# A nanobody against a YCII-related protein

The target is a YCII-related domain-containing protein from Actinomycetes, possibly a single domain of it. The site spans two helices and their neighbouring loops, where nonpolar side chains lie among many acidic ones.

Target sequence: MSHFAVELVYGPDRARLEEVRPAHREYAKRLAEEGVLLAGGPWADDSGAMLVYSATDVDELRGVLDADPYTPAGVIEKVTIREWTPRTGQWL

Starting nanobody: DVQLVESGGGLVQPGGSLRLSCAASESISKIPFLAWYRQGPGEQRELVAVILSRGYTLYADSVKGRFTISRDNAKNMVYLLMSNLRPEDTAVYYCNRLGRKPWGQGTQVTVSS

In silico complex, binder last:
């Protein structure tokens, strides 16, 4: 299993974002229950989010992101993915 | 690697129902994501439904309320029950581990009067 840091930048359609957010949060909850989403949440200014995933590889992760309700809703302007090695932290 | 083989497609009238099956070569009980995709003529492959190992399901808006994904871990099977079929549901349907290559051959569903 590999770990990935993902940053989302939200697009300009705030109304659509708020409309889809409950579905996105349900998906995130279920991913957490599966051990796929380790942590996640929006930035303080709500301009985007930071999330940490566990997946076998980047191809599986892209499939997970593609299924996120935010993605087909078109509310994500940019996705950045970086593979990450958790070393130190209270959450580890 | 797990091989996934689709079956159960066919010709069906609008408003009809069809159940697709996906047989896995190995145990699916610990596979976190299983999904159905479809690809219509001249179109891109699109996600139709996802089922997680603990039973959570997610559907494309175009099929919500009409399609039901399920899994039978004891039989290593994934199903897609399609109801109230429409001509726009005509496609090759694929079972997959959430976009992982390689894709199977799929099973053709044709909805025509």

However plausible, all the structures and binding effects here are computed, not measured. Numbering runs sequentially along each chain and follows no antibody scheme.

At the start, the nanobody's CDR2 lies along the target helix from Glu26 to Glu34, CDR3 meets the stretch from Thr56 to Val64, and CDR1 sits between them. Each trial modifies the template, meaning the best design so far, and is compared with it.

## CDR2 along the Glu34 helix

Trial 1 makes the substitution Leu52Ile in CDR2, where leucine rests against target Arg30 and Glu34. It is predicted to impair binding. The variant has no reliable pose, but branching next to the backbone may fit poorly against this helix.

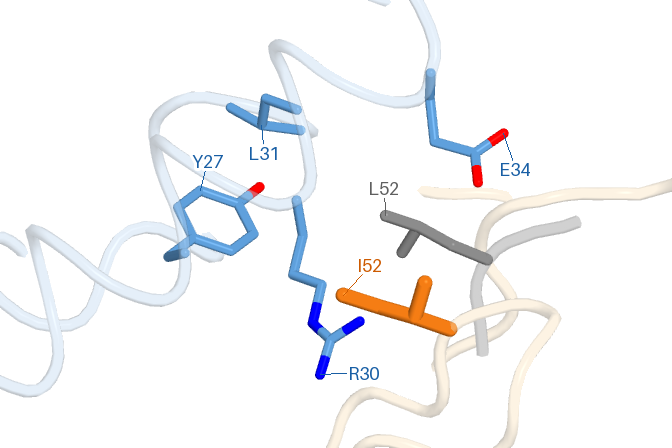
Leu52Ile, with the old side chain in gray, the new one in orange, and target Tyr27, Arg30, Leu31 and Glu34 in blue. These views use one predicted model apiece and draw its polar contacts as dashes; the text follows the consensus of the predictions, so the two can differ.

Trial 2, Tyr56Arg, replaces a CDR2 ring that lies on target Glu26, Tyr27 and Arg30. The modelled interface deteriorates, and the arginine cannot be placed with confidence. Losing a flat packing surface and bringing positive charge near Arg30 could both contribute.

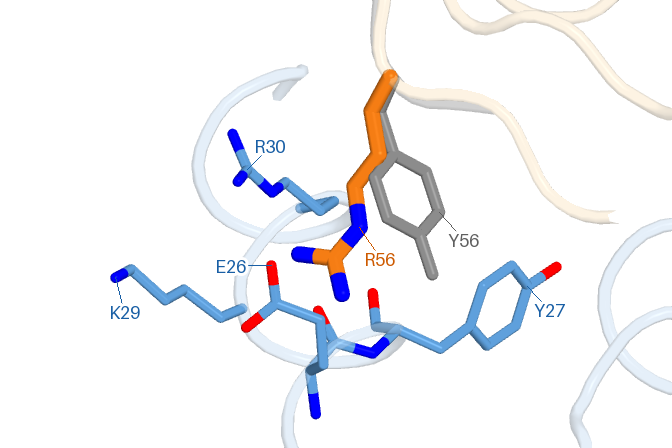
Tyr56Arg laid onto the template's pose, with target Glu26, Tyr27, Lys29 and Arg30.

Trial 3 tests Arg54Leu. This CDR2 arginine touches target Glu33 and Glu34, hydrogen-bonds to the backbone of Glu33, and uses its own backbone to bond with Glu34. The variant is predicted to bind worse. Its contacts are uncertain, though leucine's inability to form side-chain hydrogen bonds may matter in this template.

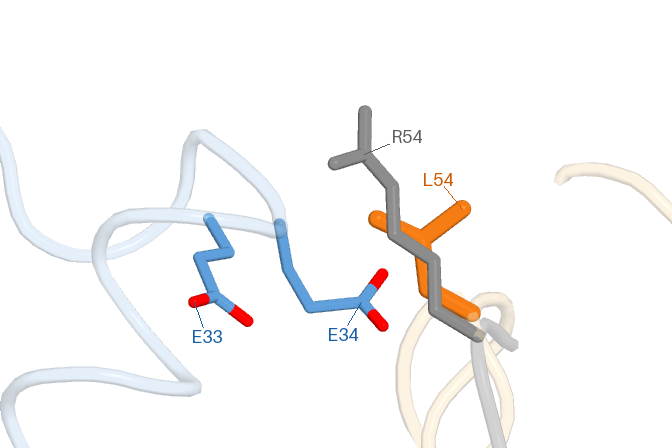
Arg54Leu beside target Glu33 and Glu34.

Trial 4 combines Ser53Thr with Arg54Tyr. The serine hydrogen-bonds to target Glu34 through both side chain and backbone, while the arginine engages Glu33 and Glu34. Together they are predicted to impair binding. No dependable pose emerges, and either substitution might disturb the bonds around Glu34.

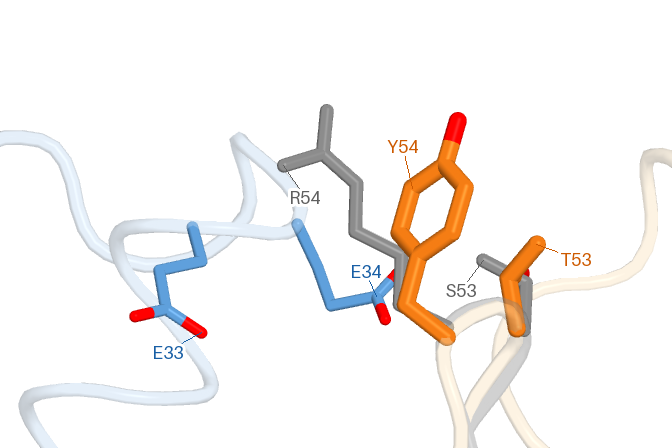
Ser53Thr and Arg54Tyr overlaid on the template's pose, near target Glu33 and Glu34.

In trial 5, Leu52His puts a polar ring in place of the leucine that meets target Arg30 and Glu34. The modelled interface deteriorates. Histidine's placement is unresolved, but it may be too rigid or too polar for a space that an aliphatic chain fills.

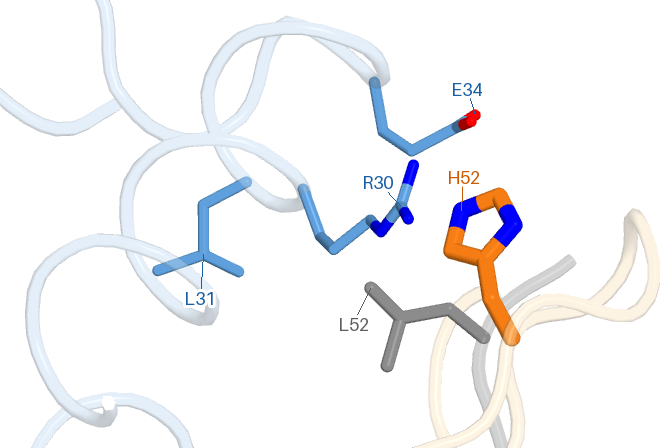
Leu52His with target Arg30, Leu31 and Glu34.

## CDR1 and its CDR2 neighbours

Trial 6 pairs Phe33Gln in CDR1 with Arg54Tyr. The phenylalanine covers target Leu31, Val36 and Val64, and the arginine sits on Glu33 and Glu34. This design is predicted to bind worse and lacks a trustworthy pose. A polar amide may suit that nonpolar patch poorly, although its effect cannot be separated from the tyrosine's.

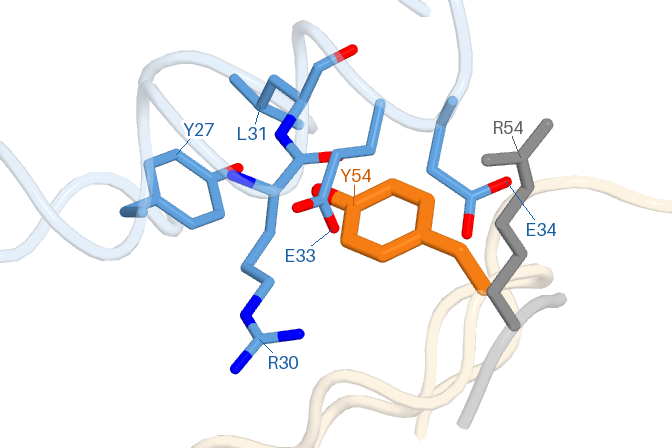
Arg54Tyr superimposed on the template's pose, with target Arg30, Leu31, Glu33 and Glu34.

Trial 7 introduces Pro32Ala in CDR1, where proline only grazes target Glu34. The substitution is predicted to impair binding. Alanine's position is uncertain, and so faint an original contact does not explain the loss.

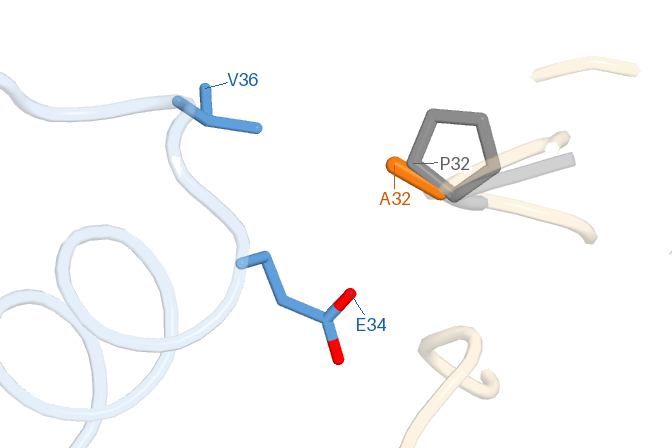
Pro32Ala near target Glu34 and Val36.

Trial 8 makes Pro32Ala together with Tyr56Asn, changing both the proline near target Glu34 and the ring on Glu26, Tyr27 and Arg30. The modelled interface deteriorates, with no clear placement for either residue. Asparagine offers less packing surface, but Pro32Ala is already unfavourable alone, so the cause is ambiguous.

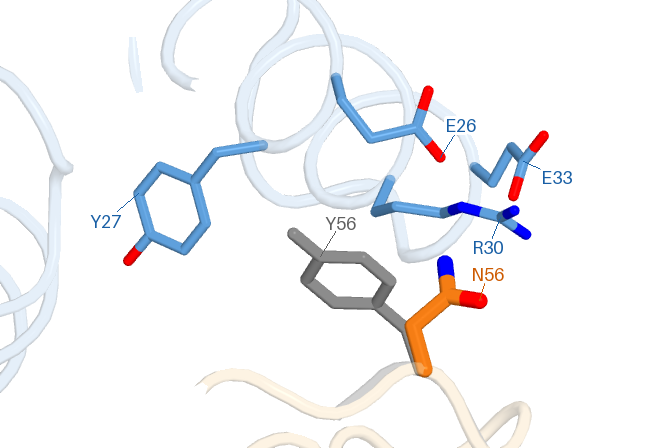
Tyr56Asn laid onto the template's pose, beside target Glu26, Tyr27, Arg30 and Glu33.

## The helix bearing Val64 and Ala67

Trial 9, Leu98Val, shortens a CDR3 side chain that lies against target Gly63 and Val64. Predicted binding is essentially unchanged, and the template keeps leucine. Valine's contacts cannot be assigned, but the position appears to tolerate a smaller aliphatic residue.

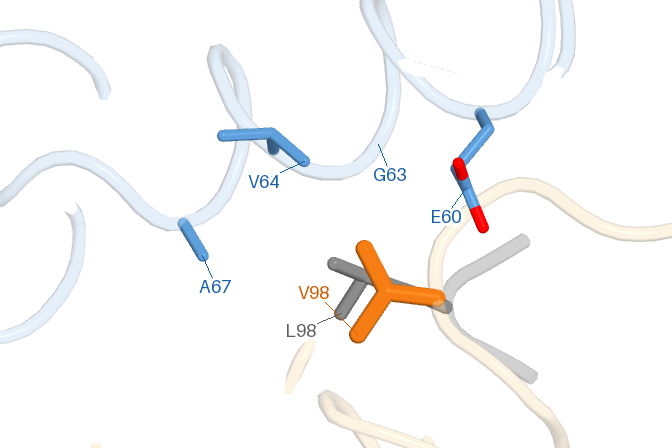
Leu98Val with target Glu60, Gly63, Val64 and Ala67.

Trial 10 places Val50Asp in CDR2, at a valine in marginal contact with target Ala67. The variant is predicted to bind worse. Its geometry is doubtful, though a carboxylate in these largely nonpolar surroundings would probably shed water without gaining a partner.

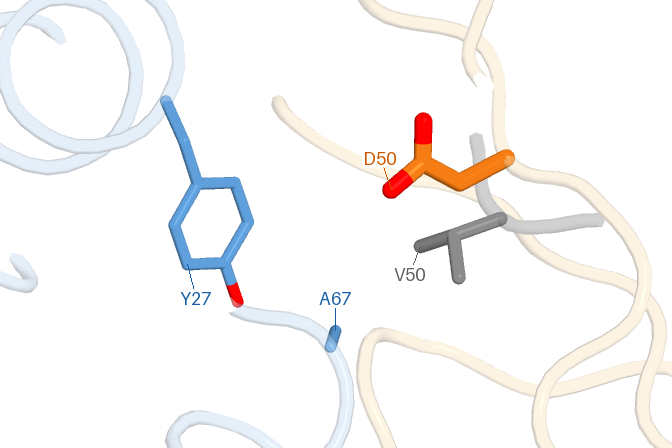
Val50Asp near target Tyr27 and Ala67.

## Around Glu34

Trial 11 tests Ser53Gln, lengthening the CDR2 residue that hydrogen-bonds to target Glu34. This is predicted to impair binding, so the starting design remains the template. There is no reliable pose to inspect, but a longer neutral chain may give up serine's close bond without compensation.

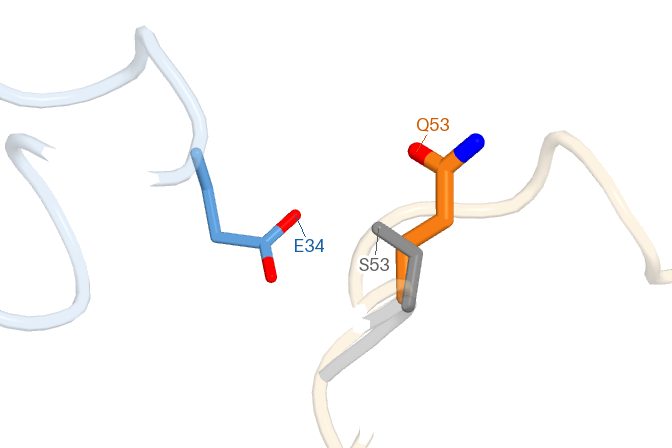
Ser53Gln beside target Glu34.

Trial 12 combines Pro32Arg and Ser53Arg, replacing the proline that brushes target Glu34 and the serine bonded to it. The design is predicted to bind far better and becomes the template. Binder Arg32 lies against target Val36 and forms a salt bridge with Glu60, while binder Arg53 forms one with Glu34. Long, positive side chains plausibly suit the site because they reach acids on both helices. Neither substitution is tested alone, so the gain belongs to the pair.

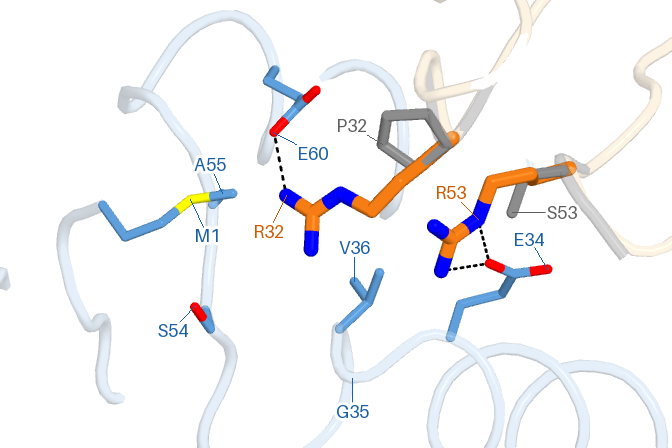
Pro32Arg and Ser53Arg among target residues including Glu34, Gly35, Val36 and Glu60.

Trial 13 makes Arg54Leu and Tyr56Phe. The arginine bonds to target Glu33 and Glu34, and the tyrosine rests on Glu26, Tyr27 and Arg30. The modelled interface improves, and both substitutions carry forward. Binder Leu54 lies against Glu33 and Glu34 and preserves the backbone bond to Glu34, while Phe56 keeps the ring's partners without a hydroxyl. Arg54Leu alone is unfavourable in trial 3, so context seems to matter: the new arginines may make its charge dispensable, or Phe56 may outweigh its cost.

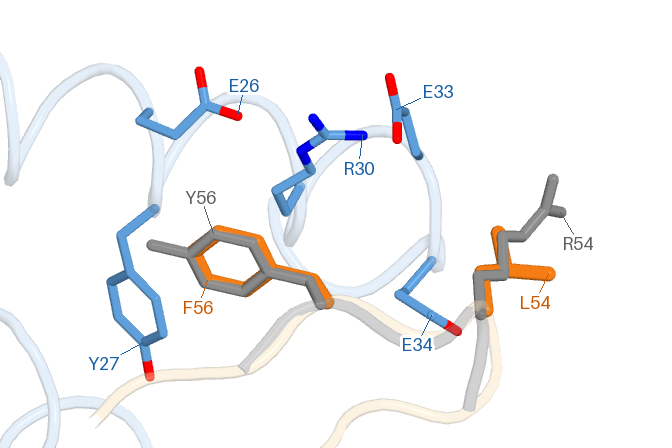
Arg54Leu and Tyr56Phe with target Glu26, Tyr27, Arg30, Glu33 and Glu34.

Trial 14 applies Leu52Ile to this template, in which the leucine still touches target Arg30 and Glu34. It is predicted to impair binding severely and is dropped. Isoleucine retains Glu34 but loses Arg30, and the backbone of binder Arg53 loses a hydrogen bond to Glu34. Branching near the main chain may therefore both limit reach and displace the adjacent residue.

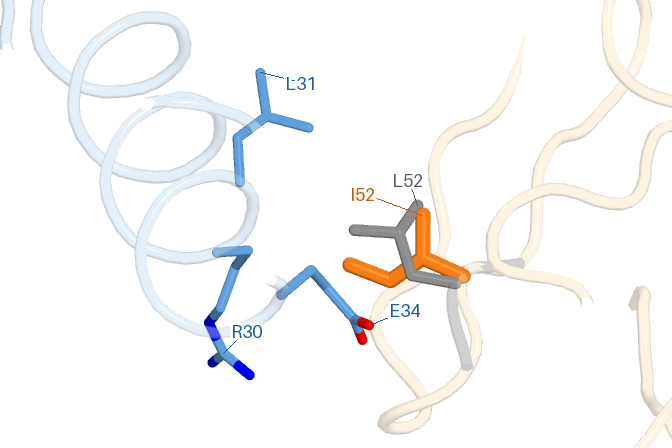
Leu52Ile next to target Arg30, Leu31 and Glu34.

In trial 15, Leu52Met replaces the same leucine on target Arg30 and Glu34. The variant is predicted to bind better and takes over as the template. Methionine keeps those contacts and extends to target Tyr27 and Leu31, although binder Phe56 no longer touches Tyr27. A flexible, unbranched chain probably follows the helix surface more closely than leucine, isoleucine or histidine can.

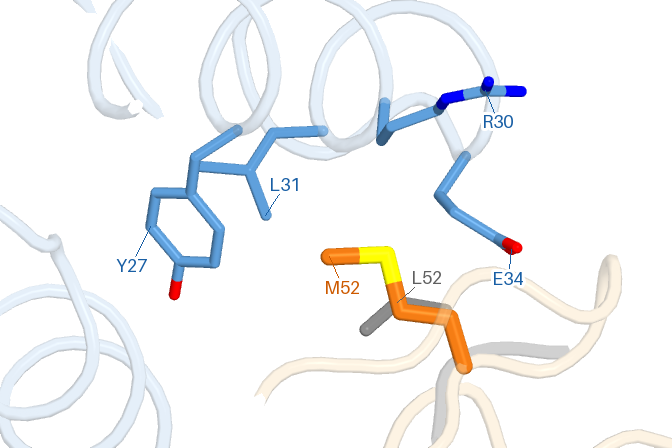
Leu52Met with target Tyr27, Arg30, Leu31 and Glu34.

## Nonpolar contacts across both helices

Trial 16 makes Leu98Ile in CDR3, where leucine sits over target Gly63 and Val64. The substitution is predicted to improve binding and is kept. Isoleucine touches the same residues, so the contacts alone do not account for the gain. Its shape may better match the shallow surface at the glycine, with more bulk than valine supplies.

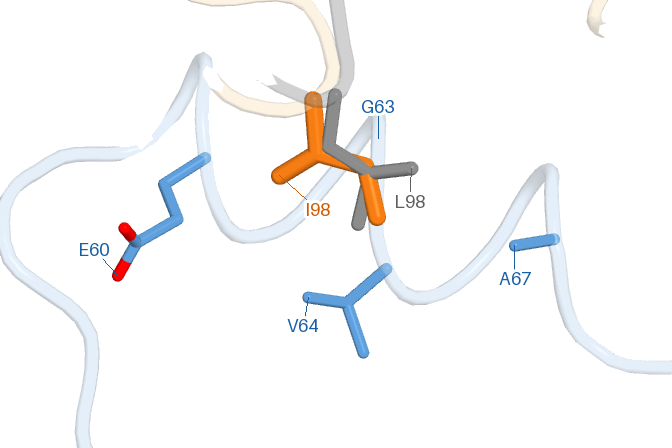
Leu98Ile beside target Glu60, Gly63, Val64 and Ala67.

Trial 17, Phe56Leu, exchanges the CDR2 ring on target Glu26 and Arg30 for an aliphatic chain. The modelled interface deteriorates sharply, and phenylalanine stays. The variant has no credible pose. Taken with the arginine and asparagine variants, this suggests that the position needs a broad aromatic face to lie across those long target side chains.

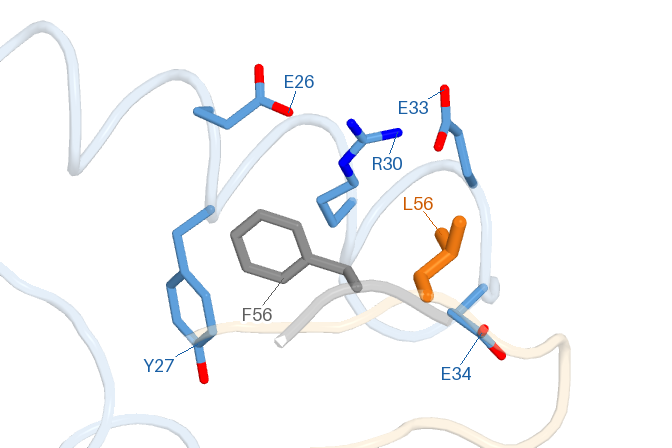
Phe56Leu with target Glu26, Tyr27, Arg30, Glu33 and Glu34.

Trial 18 tests Phe33Leu in CDR1, whose ring now contacts target Leu31, Val36, Glu60 and Val64. The design is predicted to bind better and becomes the template. Leucine touches only Leu31, but binder Arg32 gains a hydrogen bond to the backbone of target Gly35, and binder Arg53 settles against Glu34. A smaller, still nonpolar side chain may give those arginines room to seat more closely.

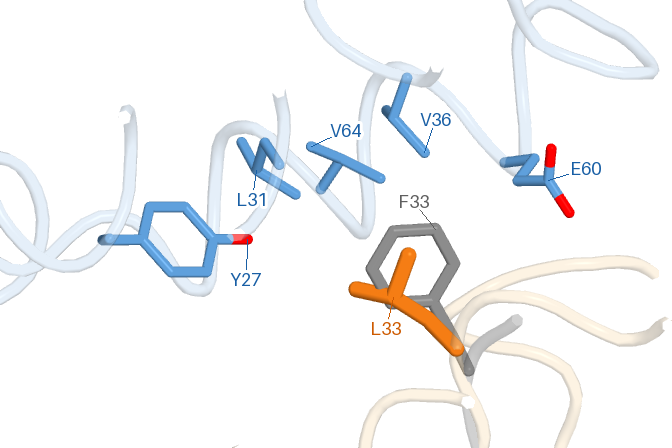
Phe33Leu among target Tyr27, Leu31, Val36, Glu60 and Val64.

## The whole interface

The best design comes from trial 18 and carries Pro32Arg, Phe33Leu, Leu52Met, Ser53Arg, Arg54Leu, Tyr56Phe and Leu98Ile. It is predicted to bind far better than the starting nanobody, and its interface is modelled with confidence.

Final sequence: DVQLVESGGGLVQPGGSLRLSCAASESISKIRLLAWYRQGPGEQRELVAVIMRLGFTLYADSVKGRFTISRDNAKNMVYLLMSNLRPEDTAVYYCNRIGRKPWGQGTQVTVSS

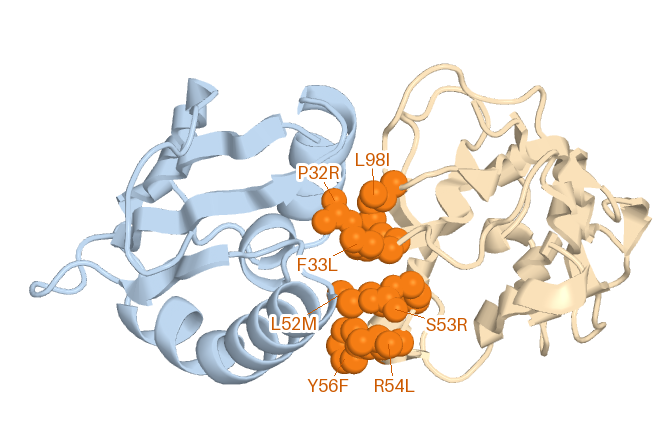
The final complex, with the target in pale blue, the binder in pale orange, and side chains that differ from the start as orange spheres.

The predictions favor a binder that meets this target's acids with arginines and covers its helices with closely fitting nonpolar side chains. Binder Arg32, Arg53 and the unchanged Arg100 form salt bridges with target Glu60, Glu34 and Asp57, respectively. Arg32 also bonds to the target backbone at Gly35 and Ser54, and the binder backbone at positions 53 and 54 holds Glu34.

For packing, the favored binder residues are flexible methionine at 52, an aromatic ring at 56, leucine at 33 and isoleucine at 98. Leucine at 54 is supported only alongside Phe56 and the added arginines. Binder Leu47 and Leu58 cover target Ala67, with Leu58 also reaching Tyr27, but alternatives there are untested.

The predictions argue against isoleucine or histidine at 52, a nonaromatic residue at 56, aspartate at 50, alanine at 32 and glutamine at 53. They also favor choosing shape position by position: leucine to isoleucine helps at 98 but hurts at 52, and phenylalanine to leucine helps at 33 but hurts at 56.